Interviewer: The target is a bacterial OmpR/PhoB-type domain-containing protein, possibly just one domain of it: MSLSRKQYDLIRILALHPSKVISHQQLLQEVWGQGYVQETQYLCVYVRQLRQKLEKDPASPRHLLTEPGVGYRLQSR

The starting design is a 78-residue minibinder: SEREEARRKAEALLEALRLFRKTGILSREQRRDLFYAMLDRNLAAAREIGVTEEDREFYARHEREADEEMERAERESQ

Structure prediction before any mutation:
């Protein structure tokens, strides 16, 4: 079971900055590139897909967390 | 300090890699790519501020752990 390129790029950025909130705009720019900084719906879909694979309970995530209005962060514990 | 923060980030990444292996979310190659991305980043920062013996020991230990993880994955993948 492996991630798509976009899924991997997203989790990679978050893991390289553990416990730091990475903004929606930065994630979109880093993963999708120029011209996509306003496409937050892509990000939401990918985060949901990652939670399905990473979390014991995707509805109550422990590792891939939302900071409302700001972005996302990944914590290992 | 920048050095201490880099080590905390590396430790947190290593914990995340163990989680990713346990859940199966990343392939072995993806985990390796992520580990070496962290190594490159931390070694570049260490060169700017001076590499200590503790830095060398820290990165050598975790490189060995990554190698052991890769060997284990090979046995399991058959």
């Amino acid at each position: 079971m492996s991630l798509s390129r976009k899924q991997y790029d997203l989790i990679r950025i978050l893991a390289l900055h553990p416990s730091k909130v990475i903004s929606h705009q930065q994630l979109l720019q880093e993963v999708w590139g120029q011209g996509y900084v306003q496409e937050t719906q892509y990000l939401c879909v990918y985060v949901r897909q990652l939670r399905q694979k990473l979390e014991k309970d995707p509805a109550s995530p422990r590792h891939l967390l939302t900071e409302p209005g700001v972005g996302y962060r990944l914590q290992s514990r | 300090s920048e050095r201490e923060e880099a080590r905390r980030k590396a430790e947190a990444l290593l914990e995340a890699l163990r989680l990713f292996r346990k859940t199966g979310i990343l392939s072995r190659e993806q985990r390796r790519d992520l580990f070496y991305a962290m190594l490159d980043r931390n070694l570049a920062a260490a060169r700017e501020i001076g590499v200590t013996e503790e830095d060398r020991e820290f990165y050598a230990r975790h490189e060995r752990e990554a190698d052991e993880e890769m060997e284990r994955a090979e046995r399991e993948s058959q």

Where does it sit?

Designer: Against a largely helical surface that includes target Y8, R12, A15, L16 and L54, bordered by loop residues L3 and P18. The binder presents helix 1, helix 2 and the loop between them. All structures and binding effects here are computed predictions, not measurements.

Interviewer: Each step mutates the template, the best binder so far. Are T23L and M38I likely to reinforce the interaction?

Designer: Yes, likely reinforced, so they enter the template. In helix 1, threonine only grazes target K53 and L54, whereas leucine settles against L54, plausibly a better hydrophobic match. Position 38, in helix 2, stays marginal. Neither mutation is tested alone.

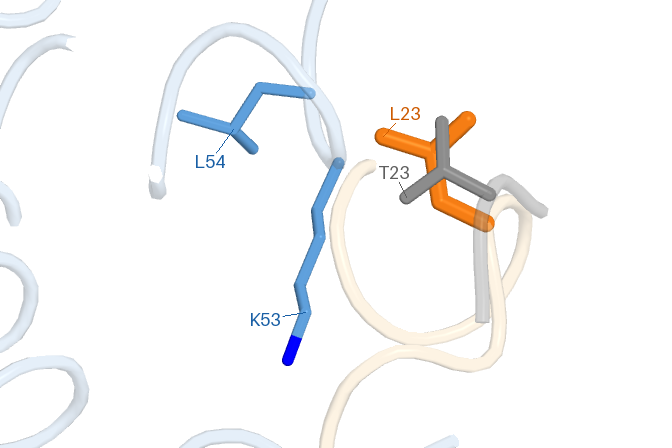
T23L near target K53 and L54, with the old side chain gray, the new one orange and target residues blue. In every panel, a dashed line is a polar contact in that particular model; the discussion ignores those that don't recur across predictions.

Interviewer: Is the L23Y, A37P variant predicted to be the better binder?

Designer: No, predicted far worse, with no reliable placement on the target. Tyrosine may be too bulky beside target L54, and proline may distort helix 2 where alanine meets target L16. The template stays.

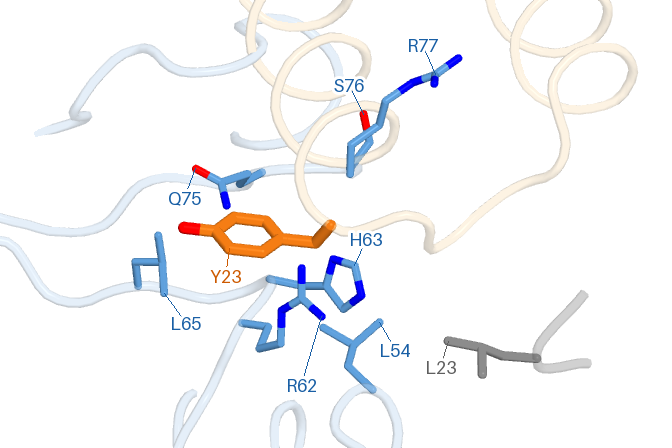
L23Y overlaid on the earlier pose, near target L54, H63 and L65.

Interviewer: What would you expect from L19Q with L23E?

Designer: Much weaker binding, likely. These helix 1 leucines cover target H63 and L54, respectively. Polar replacements presumably spoil that greasy patch, and no convincing complex emerges.

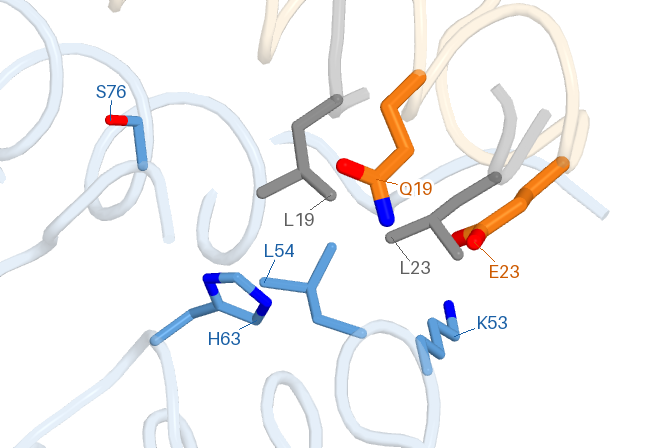
L19Q and L23E near target K53, L54 and H63.

Interviewer: Tighter or looser after L13I, E15F and Q30N?

Designer: Far looser, by prediction, and the pose is uncertain. In the template, L13 touches target L16 and P18, E15 pairs with target R77, and Q30 in helix 2 hydrogen-bonds to the target's L3 backbone. Shorter asparagine might not reach, but the blame cannot be divided.

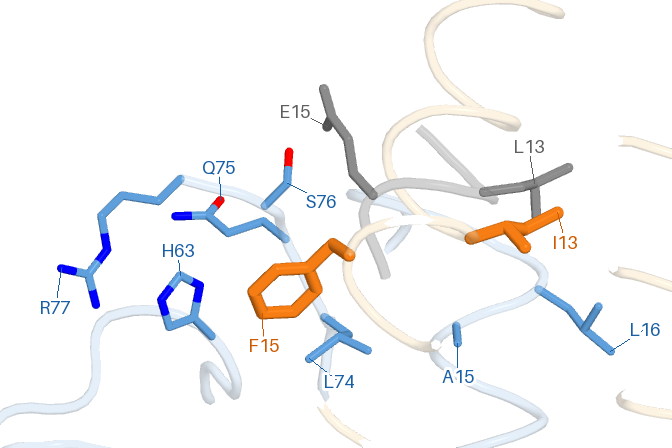
L13I and E15F near target L16, S76 and R77.

Interviewer: How do I25R and Q30L change affinity?

Designer: They probably lower it sharply, leaving no dependable pose. Loop residue I25 lies against target L3 and L54, an awkward place for a charge, and leucine cannot make Q30's side-chain hydrogen bond.

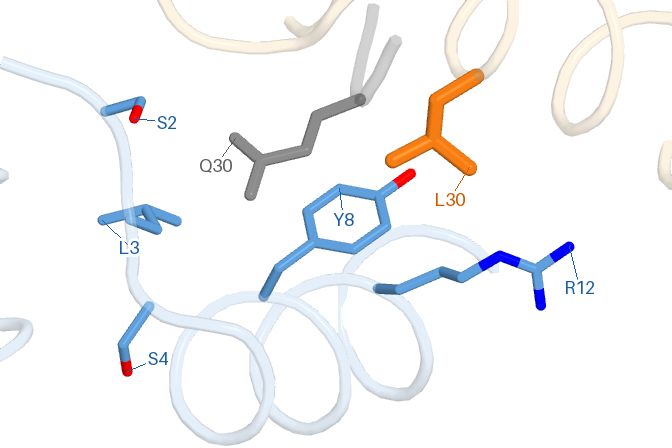
Q30L overlaid on the earlier pose, near target L3 and Y8.

Interviewer: Are A16L and D33L likely to strengthen the interaction?

Designer: No, likely badly undermined. Leucine at 16, in helix 1, reaches target A15, P18 and L74 through S76, where alanine makes little contact. But replacing D33, in helix 2, removes a hydrogen bond to target Y8 and a salt bridge to R12, which may outweigh that gain.

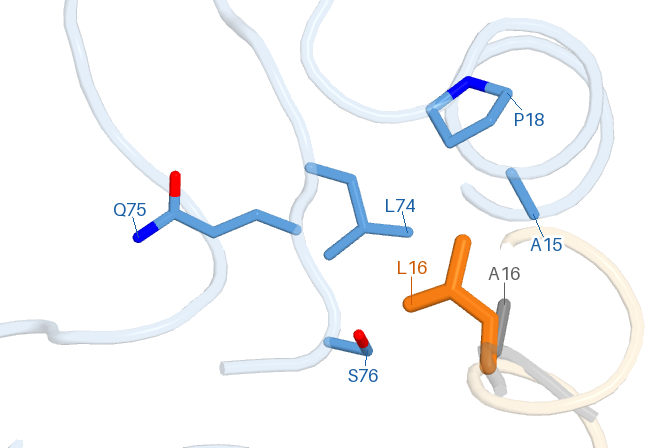
A16L near target A15, P18 and L74.

Interviewer: Is the variant with L13M and F20Q predicted to bind better?

Designer: No, predicted worse. F20, in helix 1, nestles among target I11, A15, L54 and L74, a hydrophobic group that seems ill suited to glutamine. Neither new residue keeps a steady contact, though other helix 1 residues pick up target P18.

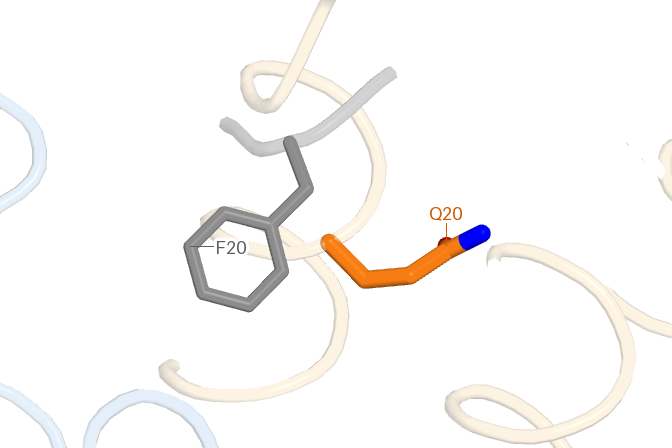
F20Q, with the old binder overlaid on the new pose and no target residue close enough to draw.

Interviewer: What should we expect with E15Q and A16F?

Designer: Stronger binding, probably, and both join the template. Phenylalanine spreads over target A15, P18 and L74 through S76, plausibly filling space that alanine leaves empty. Leucine reaches the same residues, which hints that D33L is the liability in that earlier pair. Q15 trades the salt bridge with target R77 for contact with S76, while binder F20 loses target A15 and L74.

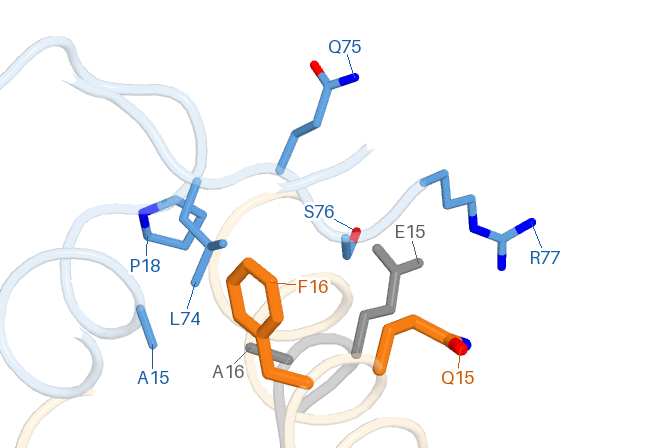
E15Q and A16F near target P18, L74, S76 and R77.

Interviewer: Tighter or looser with K9E and A37E?

Designer: Much looser in the prediction, despite new salt bridges from E9 in helix 1 to target K20 and from E37 to target R12. Binder Q30 loses its hydrogen bonds to target L3 and Y8, and binder D33 its bond to Y8. The new pairings may pull helix 2 out of position.

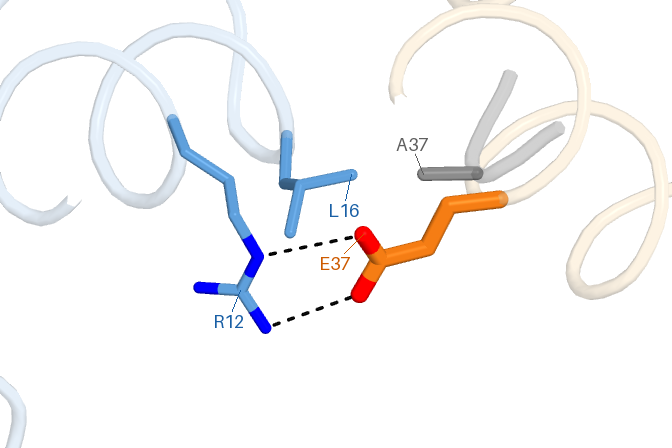
A37E near target R12 and L16.

Interviewer: What do Q15L, F16E and L34Y do to affinity?

Designer: Probably reduce it greatly, and no trustworthy pose remains. Glutamate puts a charge into the largely nonpolar patch that F16 covers. Binder Q15's contact with target S76 and L34's backbone hydrogen bond to target Y8 could also be disturbed.

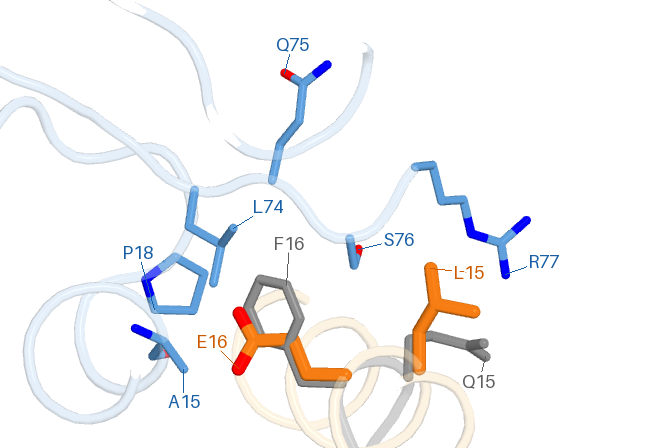
Q15L and F16E overlaid on the earlier pose, near target P18, L74 and S76.

Interviewer: Is the interaction likely to be reinforced by D33E and A37E?

Designer: No, likely much weakened. E33 keeps its negative charge and still touches target Y8, yet loses both the hydrogen bond to it and the salt bridge to R12, which pairs with binder E37 instead. Side-chain length seems to matter as well as charge.

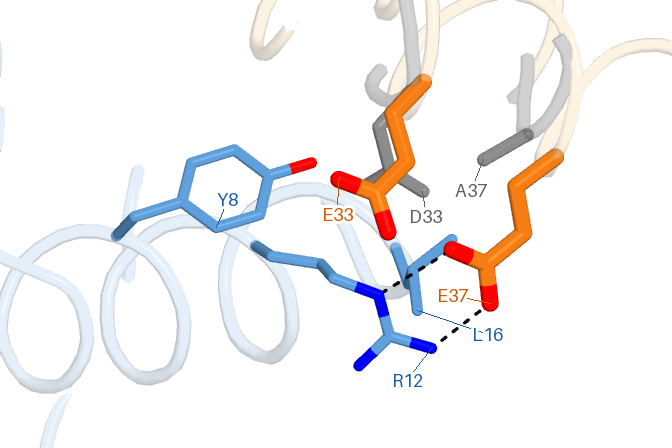
D33E and A37E near target Y8, R12 and L16.

Interviewer: Do L19V and A37Y make a better predicted binder?

Designer: No, a far worse one, without a credible placement. Valine may fall short of target L54 and H63, which leucine reaches, while tyrosine may crowd target L16, where alanine fits.

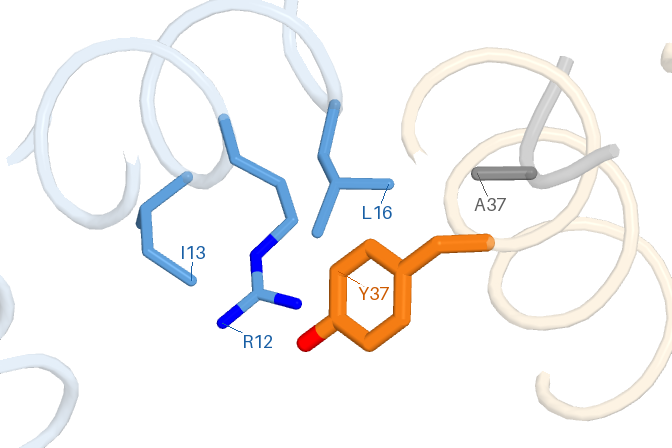
A37Y near target R12, I13 and L16.

Interviewer: What would you expect from Q30L and R41F?

Designer: Likely much weaker binding, with a shifted pose. L30 touches target Y8 and R12 but loses glutamine's hydrogen bonds. In helix 2, R41 bonds to target H17 and the L16 backbone, whereas phenylalanine finds no lasting contact. The binder's loop also loses contacts with target L3 and Y8.

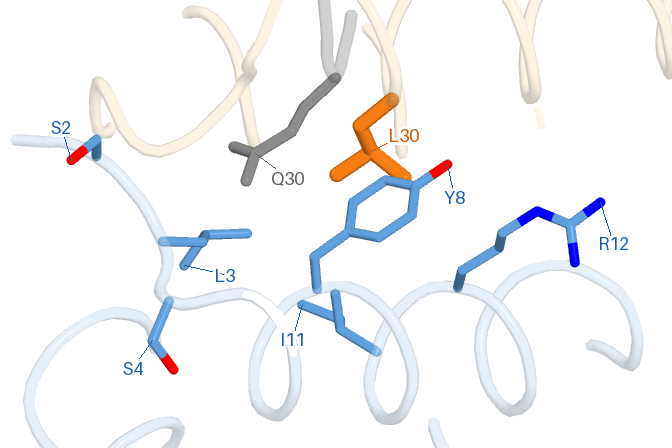
Q30L near target L3, Y8 and R12.

Interviewer: Tighter or looser after Q30I and R41Q?

Designer: Predicted far looser, with the binder's position unresolved. Isoleucine cannot donate a side-chain hydrogen bond to target L3, and glutamine may lack arginine's reach toward target L16 and H17.

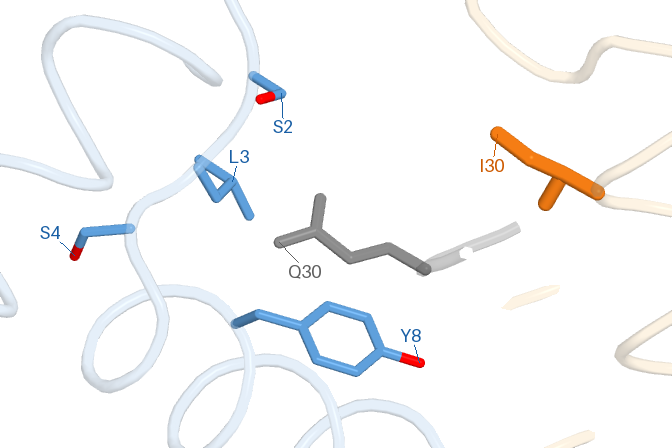
Q30I overlaid on the earlier pose, near target L3 and Y8.

Interviewer: How do L13Y, L17I and R41K affect affinity?

Designer: They probably raise it, so the template takes all three. Y13 keeps leucine's contacts with target L16 and P18 and adds a hydrogen bond to the L16 backbone. K41 still rests against L16 but gives up arginine's hydrogen bonds, so tyrosine may be compensating. Position 17, in helix 1, has no steady contact before or after.

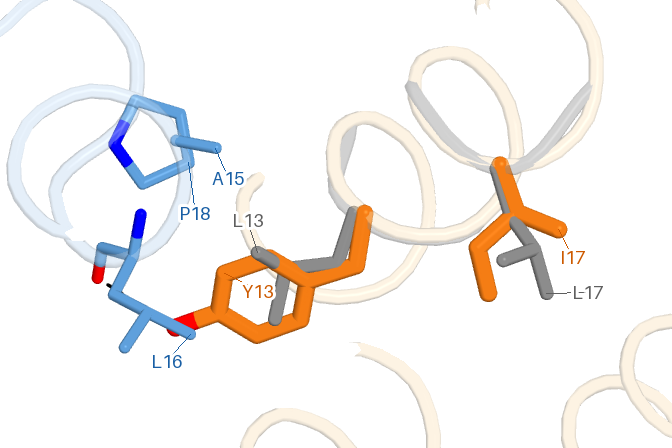
L13Y and L17I near target A15, L16 and P18.

Interviewer: Are A12Q, D33E and A37E likely to reinforce binding?

Designer: No, likely strongly undermined. Q12, in helix 1, keeps target P18 and adds a hydrogen bond to S19. But E33 again loses aspartate's polar links to target Y8 and R12, with binder E37 taking R12, apparently a poor exchange.

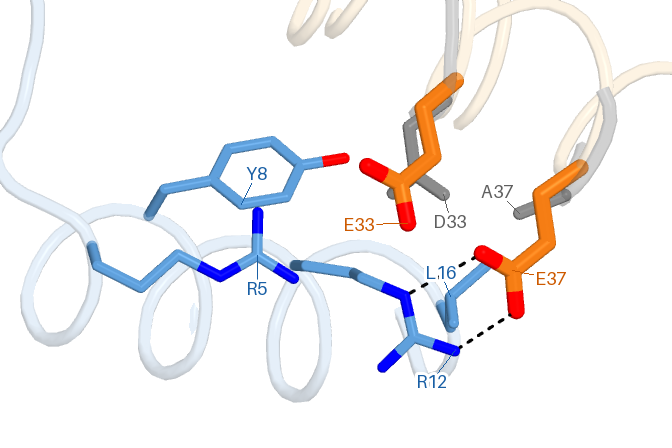
D33E and A37E near target Y8, R12 and L16.

Interviewer: Is the L19N, D33N, L34T variant predicted to be better?

Designer: No, predicted far worse, and it has no reliable pose. N19 brings polarity to the contact with target L54 and H63, and N33 lacks the charge to pair with target R12. Threonine, a poor helix former, might unsettle L34's backbone bond to target Y8.

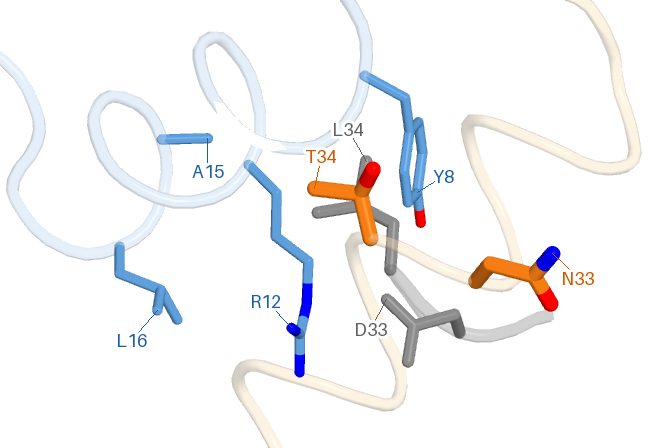
D33N and L34T near target Y8, R12 and L16.

Interviewer: Which design comes out best overall?

Designer: The one carrying L13Y, E15Q, A16F, L17I, T23L, M38I and R41K, predicted to bind far better than the start, with a confidently modelled interface: SEREEARRKAEAYLQFIRLFRKLGILSREQRRDLFYAILDKNLAAAREIGVTEEDREFYARHEREADEEMERAERESQ

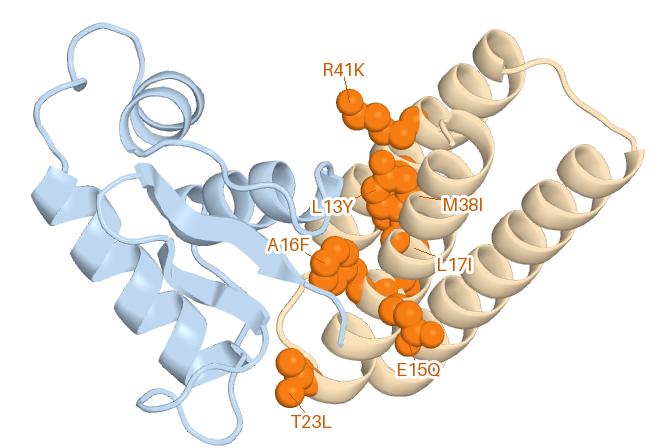
The final complex, with the target pale blue, the binder pale orange and side chains that differ from the start as orange spheres.

Interviewer: So what does this target want from a binder?

Designer: The predictions favor a hydrophobic face on helix 1: F16 over target A15, P18 and L74, with L19, F20 and L23 around target L54. They also favor Y13, which offers target L16 both a ring and a hydrogen bond. In the binder's loop, nonpolar I25 and L26 cover target L3.

On helix 2 they favor precise polar contacts: Q30 to the target's L3 backbone and D33 to target Y8 and R12, with a small alanine at 37 against target L16. Since mutations come in groups, each preference is an inference. The predictions argue against polar residues in the hydrophobic face, replacing Q30 or D33, and bulk, charge or proline at 37, even when a new salt bridge is on offer.